Biochemist: The target is a GGDEF domain-containing protein from Pseudomonadota.

Target sequence: MSQATIELCEKFLYTLEWLLAVTKRYTSQVHFGLVHINFSNPRLLGDTYGAQEATHKLDQILINLQAAFRKTDLVARDGVDFWVLVPFTPTDEILADKIREIIAIASQSSLEIVERDISIFSLPFCVPELNQDYTAAEFLAYLKKNHVRLASHKIVLPPVTS

Starting binder: QKEERFDADDILSLFRMAINFLRRNGLYDDDDDDETEITSLISENDDNEEDIIEAAIEAFQKRIDYQFERRRRRRQ

The two are predicted to dock like this:
């Protein structure tokens, strides 16, 4: 993993941790969205394309996401997981349609052999157990484990086999 | 009226939280006051509250980039 990619992930986590703290203090005033995109079945990607080519294809997803969002929005990749942070942005059907379209188009002819599972989270949550002092990384892990319960929007793009 | 809840003191408070956060993670040196940079961005963006908030996020992210660059130079 390149140094620039590592620093992008660090920047993402620092910005998220700051926003988590800010929304505790300014709960009614500060909102942000988190988007999680998972490419299911990384083994099939590796078996089909080889590890290096699969990684290059996933890096192109990262580039497409970065190009589609504002300068202040952040995108990070962790293997087959992608995260988009949209500070001070409502999570609505417009954002959901945007993510679905980006992933569907960018997956065409190669990455669409696997399922893509998209979860959109509207922050802050009102649930008290989510007000614990998580690091940003712990918070993202919690969202991944609980995405069905916690996501405000779910989109599943099934594999295409034709 | 209540939609315009972020004044200059609120913006400075957001960035004090950011500075404390960077310090906790070892990414803050005792150099010039970051509040001066933030205050300049606020004065340059006397548009609506949303533009000020966006400028504040950008300044925070630029500060992280700056600290990463300094970290790379010191650690080599």
């Amino acid at each position: 993993m390149s140094q620039a990619t590592i620093e992008l992930c660090e920047k993402f986590l620092y910005t998220l941790e700051w926003l988590l703290a800010v929304t505790k203090r300014y709960t009614s005033q500060v909102h942000f969205g988190l988007v999680h995109i998972n490419f299911s079945n990384p083994r099939l990607l590796g078996d089909t394309y080889g590890a290096q080519e699969a990684t290059h294809k996933l890096d192109q997803i990262l580039i497409n996401l970065q190009a589609a969002f504002r300068k202040t929005d952040l995108v990070a990749r962790d293997g087959v997981d992608f995260w988009v942070l949209v500070p001070f942005t409502p999570t609505d059907e417009i954002l959901a349609d945007k993510i679905r379209e980006i992933i569907a188009i960018a997956s065409q002819s190669s990455l669409e052999i696997v399922e893509r599972d998209i979860s959109i989270f509207s922050l802050p949550f009102c649930v008290p157990e989510l007000n614990q002092d998580y690091t940003a990384a712990e918070f993202l892990a919690y969202l991944k484990k609980n995405h069905v319960r916690l996501a405000s929007h779910k989109i599943v793009l099934p594999p295409v086999t034709s | 009226q209540k939609e315009e809840r972020f004044d200059a003191d609120d913006i400075l408070s957001l960035f004090r939280m950011a500075i404390n956060f960077l310090r906790r993670n070892g990414l803050y040196d005792d150099d010039d006051d970051d509040e001066t940079e933030i205050t300049s961005l606020i004065s340059e963006n006397d548009d609506n509250e949303e533009d000020i908030i966006e400028a504040a996020i950008e300044a925070f992210q630029k500060r992280i980039d700056y600290q990463f660059e300094r970290r790379r130079r010191r650690r080599q």

All structures and outcomes here are computed predictions, untested by experiment.

The first mutant carries binder substitutions R5K, F21W, Q61L and D65P. What do the original residues touch?

Structural biologist: R5 grazes target Q29, and F21 rests on target Y14 and E17. Q61 contacts target K11 and L74 and hydrogen-bonds to the T72 backbone, while D65 forms a salt bridge with K11. Predicted affinity is much lower, with no reliable placement. Proline could disrupt the binder's third helix, and leucine cannot make glutamine's hydrogen bond.

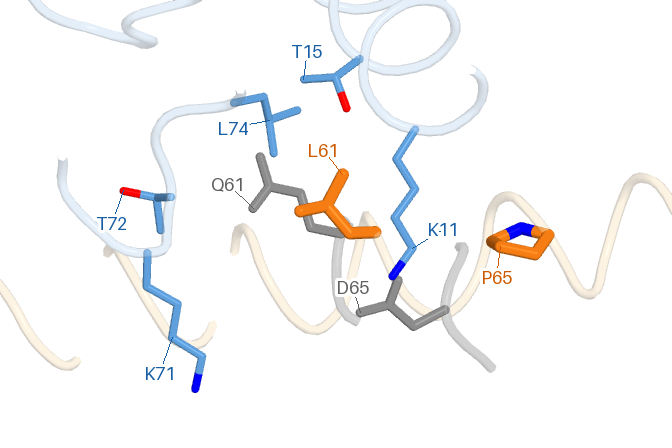
Binder Q61L and D65P near target K11, T72 and L74, with old side chains gray, new ones orange and target residues blue. Only one of the repeated predictions is pictured each time, with dashes for its possible hydrogen bonds; the text goes by what most predictions agree on, which may be fewer bonds.

Biochemist: What about A18P with F21L, in the binder's first helix?

Structural biologist: A18 touches target W18, and F21 touches Y14 and E17. The pair is predicted to be tolerated, without gain, so the parent stays. Proline keeps the W18 contact and leucine shifts from Y14 to W18, suggesting that position 21 needs no aromatic ring.

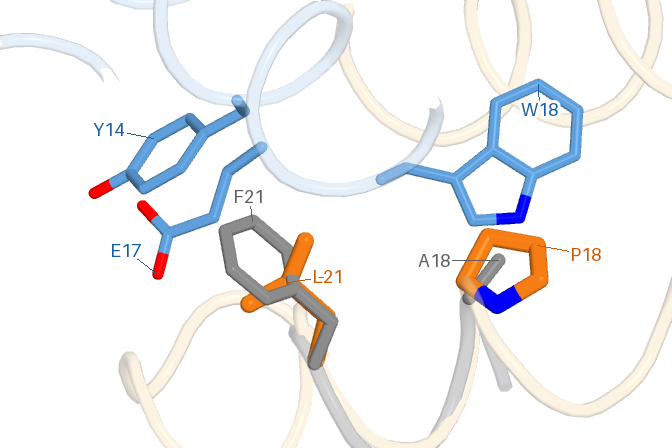
Binder F21L and A18P beside target Y14, E17 and W18.

Biochemist: And D10E with M17F?

Structural biologist: D10 brushes target Y26, and M17 lies against target A21 and V22. This is predicted to be severely damaging, and the binding position becomes uncertain. A rigid ring may not fit where flexible methionine does, though D10E could contribute.

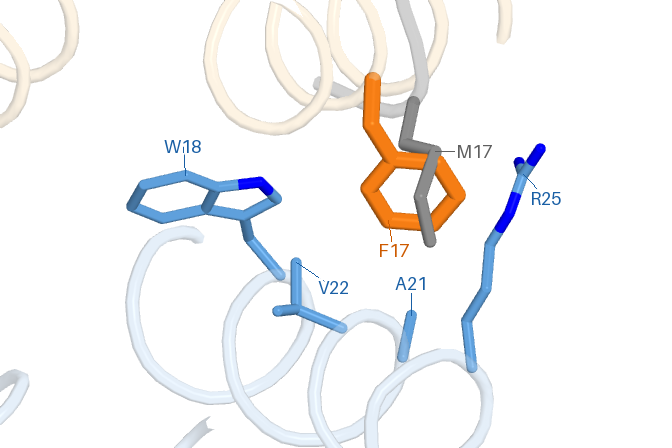
Binder M17F near target A21, V22 and R25.

Biochemist: How does R24Y with R72G fare?

Structural biologist: R24 has no consistent partner, while R72 pairs with target E7. Predicted affinity is lower, and no dependable complex emerges. Glycine removes that charge pairing and may loosen the helix, but tyrosine's effect cannot be separated out.

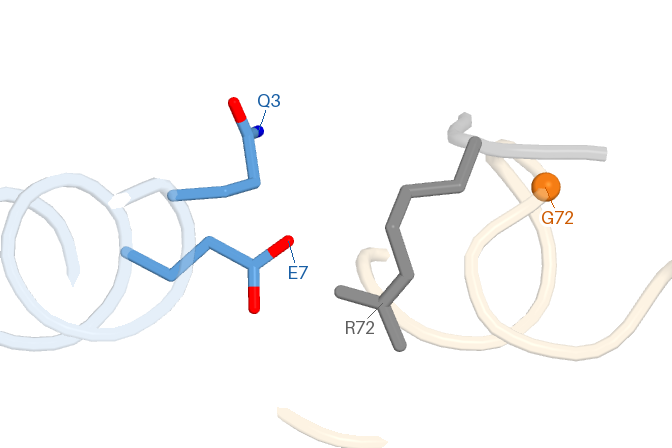
Binder R72G near target Q3 and E7.

Biochemist: Suppose the substitutions are L14V and I57L.

Structural biologist: L14 contacts target V22 and Y26, and its backbone hydrogen-bonds to W18. I57 nestles among target W18, T72, P87 and F88. Predicted affinity is essentially unchanged, and the parent is retained. These contacts survive, with valine also touching W18, so both sites seem to accept similar aliphatic shapes.

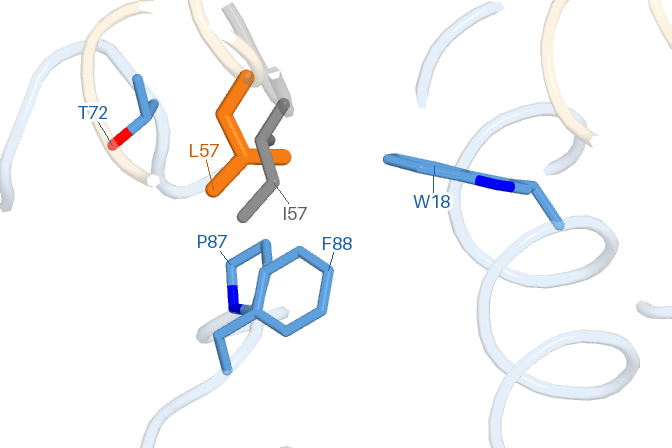
Binder I57L among target W18, T72, P87 and F88.

Biochemist: What happens with R24L, L27Y, I57V and Q61R?

Structural biologist: R24 lacks a steady contact, L27 leans on target Y14, I57 sits by W18 and F88, and Q61 bonds to the T72 backbone. The combination is predicted to be highly damaging, leaving the binder's placement unresolved. Valine may underfill its site, and arginine would bring positive charge near target K11.

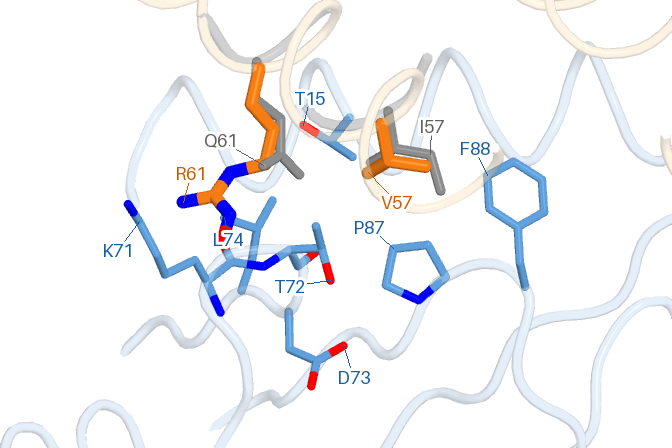
Binder Q61R and I57V near target T72, L74, P87 and F88.

Biochemist: And Q61R alongside R24Y, N25S and E54T?

Structural biologist: Besides Q61 at the target's T72 backbone and the unengaged R24, this alters N25, against target Y14, and E54, which skims R70 and T72. Predicted affinity is far lower, again without a credible complex. Q61R is a recurring suspect, but never appears alone.

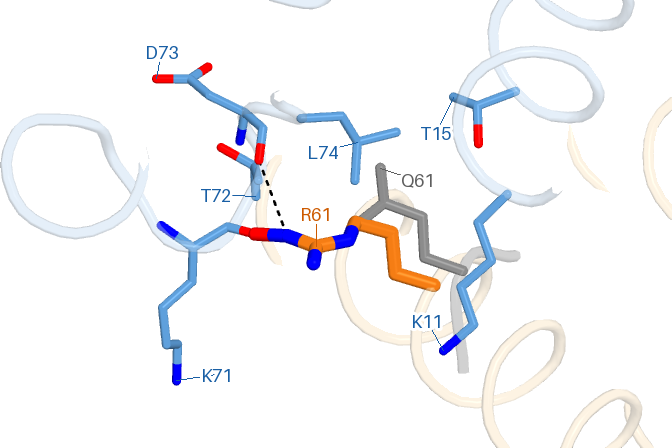
Binder Q61R near target K11, T72 and L74.

Biochemist: What do I53Y and D65R do?

Structural biologist: I53 touches target F88, and D65 pairs with target K11. The model predicts heavy damage and no settled binding position. Reversing the charge probably turns attraction to K11 into repulsion, and tyrosine may crowd F88.

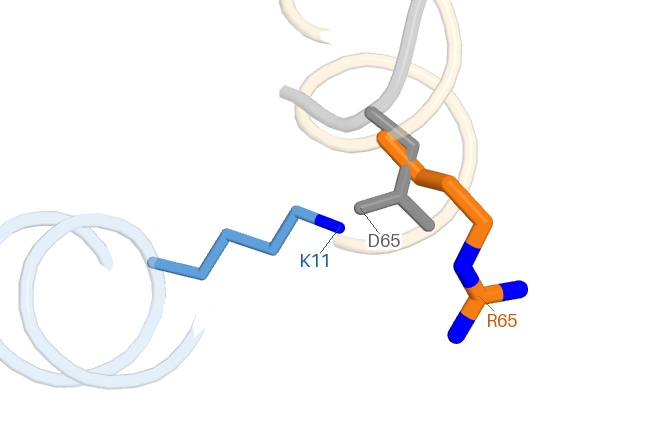
Binder D65R beside target K11.

Biochemist: How about Q1S with F21T?

Structural biologist: Q1 makes no lasting contact, and F21 lies on target Y14 and E17. This mutant is predicted to be advantageous and becomes the parent. Threonine touches target E17 and W18, while binder N25 gains a hydrogen bond to E17 and binder I64 reaches Y14. Removing the ring may let its neighbors settle closer, although Q1S is not tested separately.

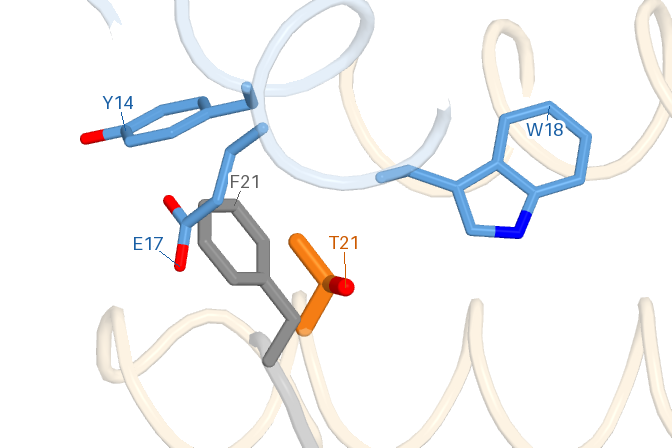
Binder F21T beside target Y14, E17 and W18.

Biochemist: On that parent, what follows from L14K and F60L?

Structural biologist: L14 contacts target W18, V22, Y26 and F88, and F60 covers target Y14, T15 and W18. Predicted affinity is sharply lower, with no trustworthy placement. Burying lysine's charge in that hydrophobic patch is a likely cost, though F60L may add to it.

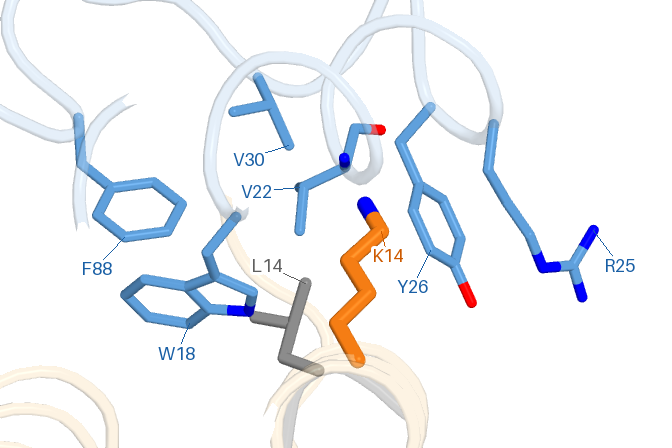
Binder L14K, laid onto the parent's pose, near target W18, V22, Y26 and F88.

Biochemist: And F60W with Q61M?

Structural biologist: F60 spans target Y14, T15 and W18, while Q61 touches K11 and L74 and bonds to the T72 backbone. Together they are predicted to be damaging. Tryptophan keeps its neighbors and adds a hydrogen bond to T15, but methionine loses the bond to T72, and binder M17 leaves target R25. The lost backbone bond or the extra bulk could outweigh the gain.

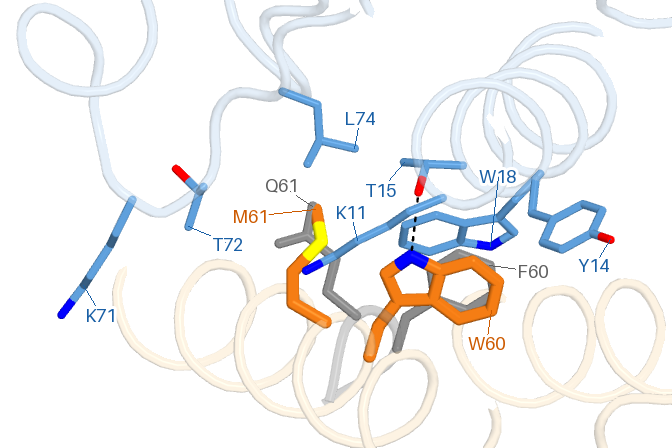
Binder Q61M and F60W near target Y14, T15, W18 and T72.

Biochemist: Take A18M, N25K, I53L and F60N.

Structural biologist: A18 and F60 both touch target W18, I53 meets F88, and N25 contacts Y14 and hydrogen-bonds to E17. Much lower affinity is predicted, and the complex is poorly defined. Methionine may crowd W18, while polar asparagine would cover its ring poorly.

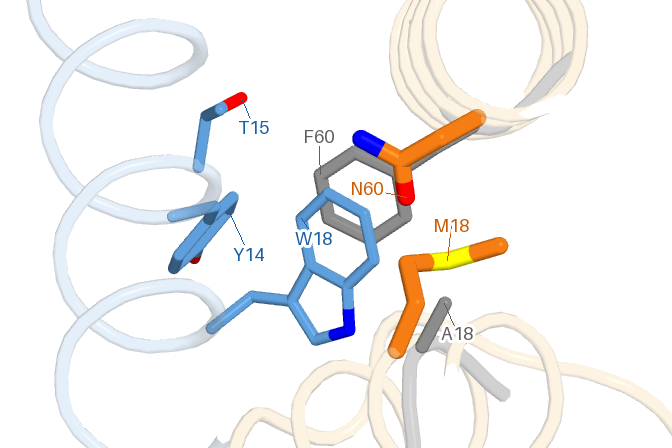
Binder F60N and A18M near target Y14, T15 and W18.

Biochemist: What about S13D with F68L?

Structural biologist: S13 hydrogen-bonds to target Y26, and F68 lies across target E7, E10 and Y14. The changes are predicted to be tolerated, but bring no advantage and are not adopted. Aspartate keeps the Y26 bond and forms a salt bridge with target R25. Leucine touches only E7, and binder R71 loses its pairing with E7, so gains and losses may cancel.

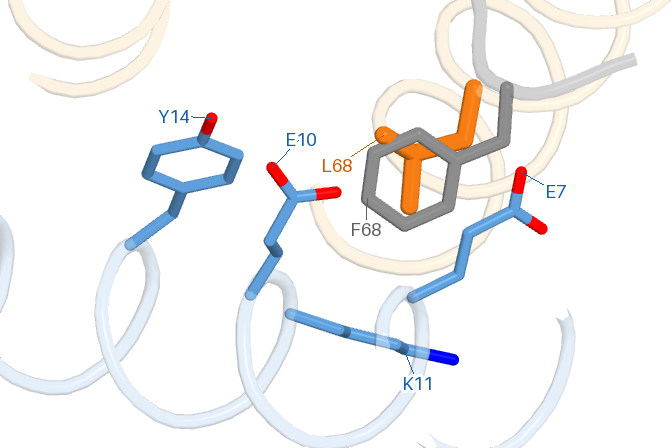
Binder F68L beside target E7, E10, K11 and Y14.

Biochemist: And I53L with A56I?

Structural biologist: I53 rests on target F88, while A56 has no regular partner. Predicted affinity is higher, and both substitutions carry forward. Leucine keeps the F88 contact and isoleucine now reaches target W18, although binder L14 leaves F88. Added hydrophobic cover for W18 plausibly explains the gain, but neither substitution is isolated.

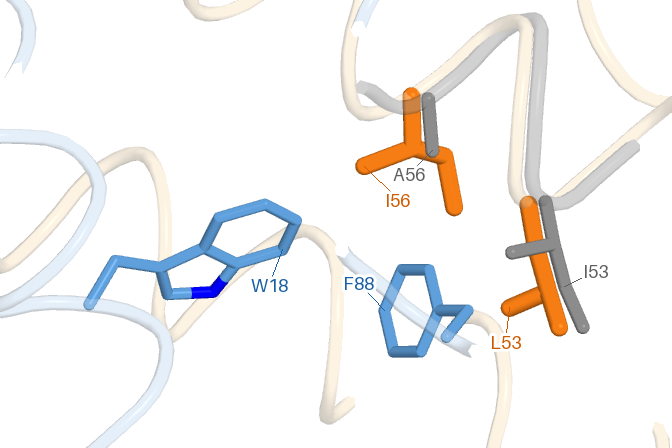
Binder I53L and A56I beside target W18 and F88.

Biochemist: What comes of F6M, I57L, F60V and E69A?

Structural biologist: F6 contacts target Y26, Q29 and V30. I57 sits among target W18, T72, P87 and F88, F60 covers Y14, T15 and W18, and E69 has no stable partner. The set is predicted to be advantageous, making this the new parent. M6 and L57 keep their predecessors' contacts, while V60 touches only W18. Binder L22 gains target Y14 and F68 gains K11, but Q61 loses L74 and I64 loses Y14. A smaller hydrophobic residue at 60 may allow repacking, though the contacts don't clearly explain the gain.

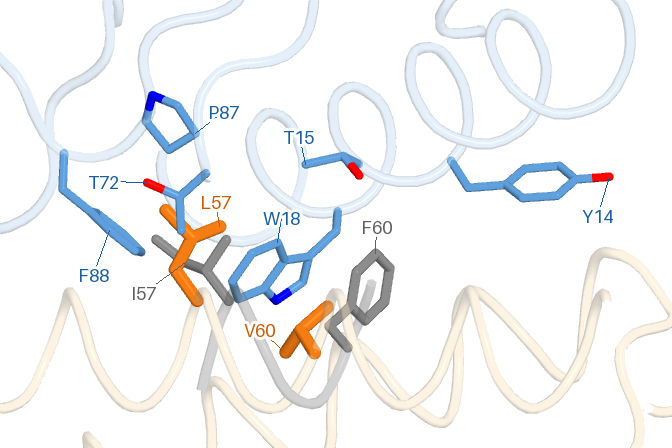
Binder I57L and F60V near target Y14, W18, T72 and F88.

Biochemist: How about M6I with T21I?

Structural biologist: M6 lies against target Y26, Q29 and V30, and T21 against E17 and W18. For this pair, predicted affinity is lower. I6 merely grazes Q29, perhaps lacking the reach of methionine or phenylalanine. I21 keeps its neighbors, but hydrogen bonds from binder S13 to target Y26 and binder N25 to target E17 disappear. Either substitution could be responsible.

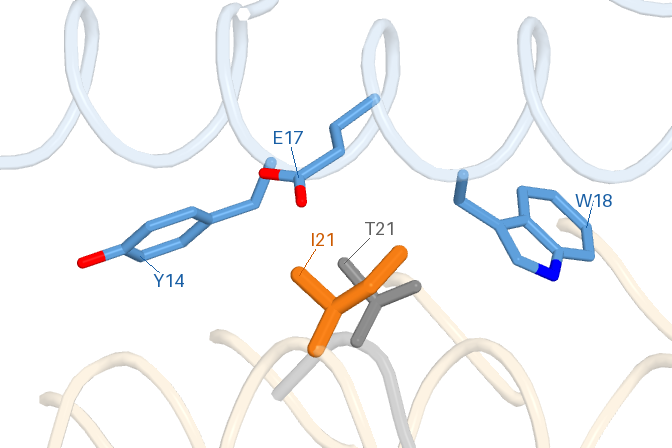
Binder T21I beside target Y14, E17 and W18.

Biochemist: And D10V with R24L?

Structural biologist: In this parent, D10 hydrogen-bonds to target Y26, and R24 forms a salt bridge with target E17. Replacing them is predicted to be damaging. Valine still touches Y26 without the bond, and leucine finds no steady partner. Nearby contacts also shift, but losing those polar interactions is the likeliest reason.

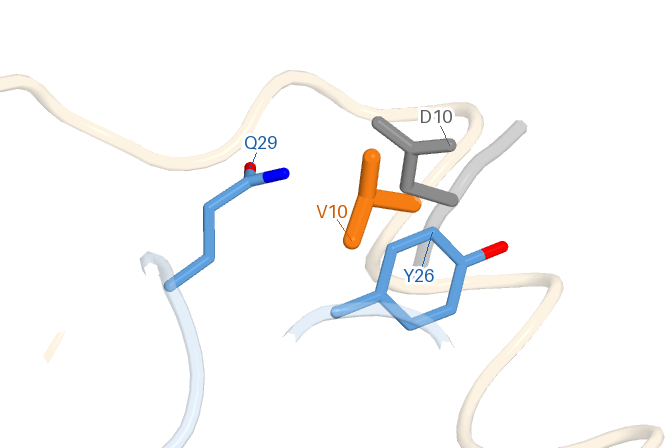
Binder D10V near target Y26 and Q29.

Biochemist: Which design is best overall?

Structural biologist: The current parent, carrying Q1S, F6M, F21T, I53L, A56I, I57L, F60V and E69A. Its predicted affinity is far higher than the starting binder's, and its interface is modelled with confidence.

Final binder: SKEERMDADDILSLFRMAINTLRRNGLYDDDDDDETEITSLISENDDNEEDILEAILEAVQKRIDYQFARRRRRRQ

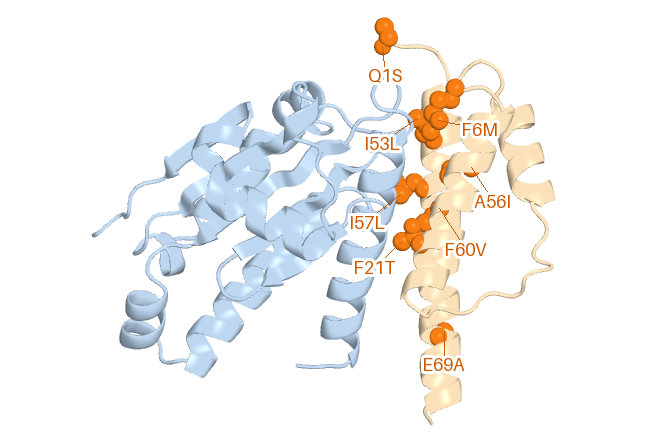
The final complex, with the target pale blue, the binder pale orange and side chains that differ from the start as orange spheres.

Biochemist: So what does this target want from a binder?

Structural biologist: The predictions favor a hydrophobic core around target W18 and its neighbors V22 and F88, supplied by aliphatic side chains at binder positions 14, 53, 56, 57 and 60, with methionine at 17 and a compact residue at 18. Threonine suits position 21, near target E17 and W18, and methionine or phenylalanine at 6 reaches target Y26 and V30.

Around that core, they favor matched polar partners: binder D10 and S13 for target Y26, binder R24 and N25 for target E17, and binder Q61 for the target's T72 backbone. Binder D65 complements target K11, while binder R71 and R72 meet the acidic patch at target E7 and E10, which binder F68 also covers.

They disfavor charged or polar residues in the core, larger rings at 17, 21, 53 or 60, positive charge or proline near target K11, and hydrophobic replacements for the polar partners. Since every mutant combines substitutions, these preferences for individual positions remain inferences.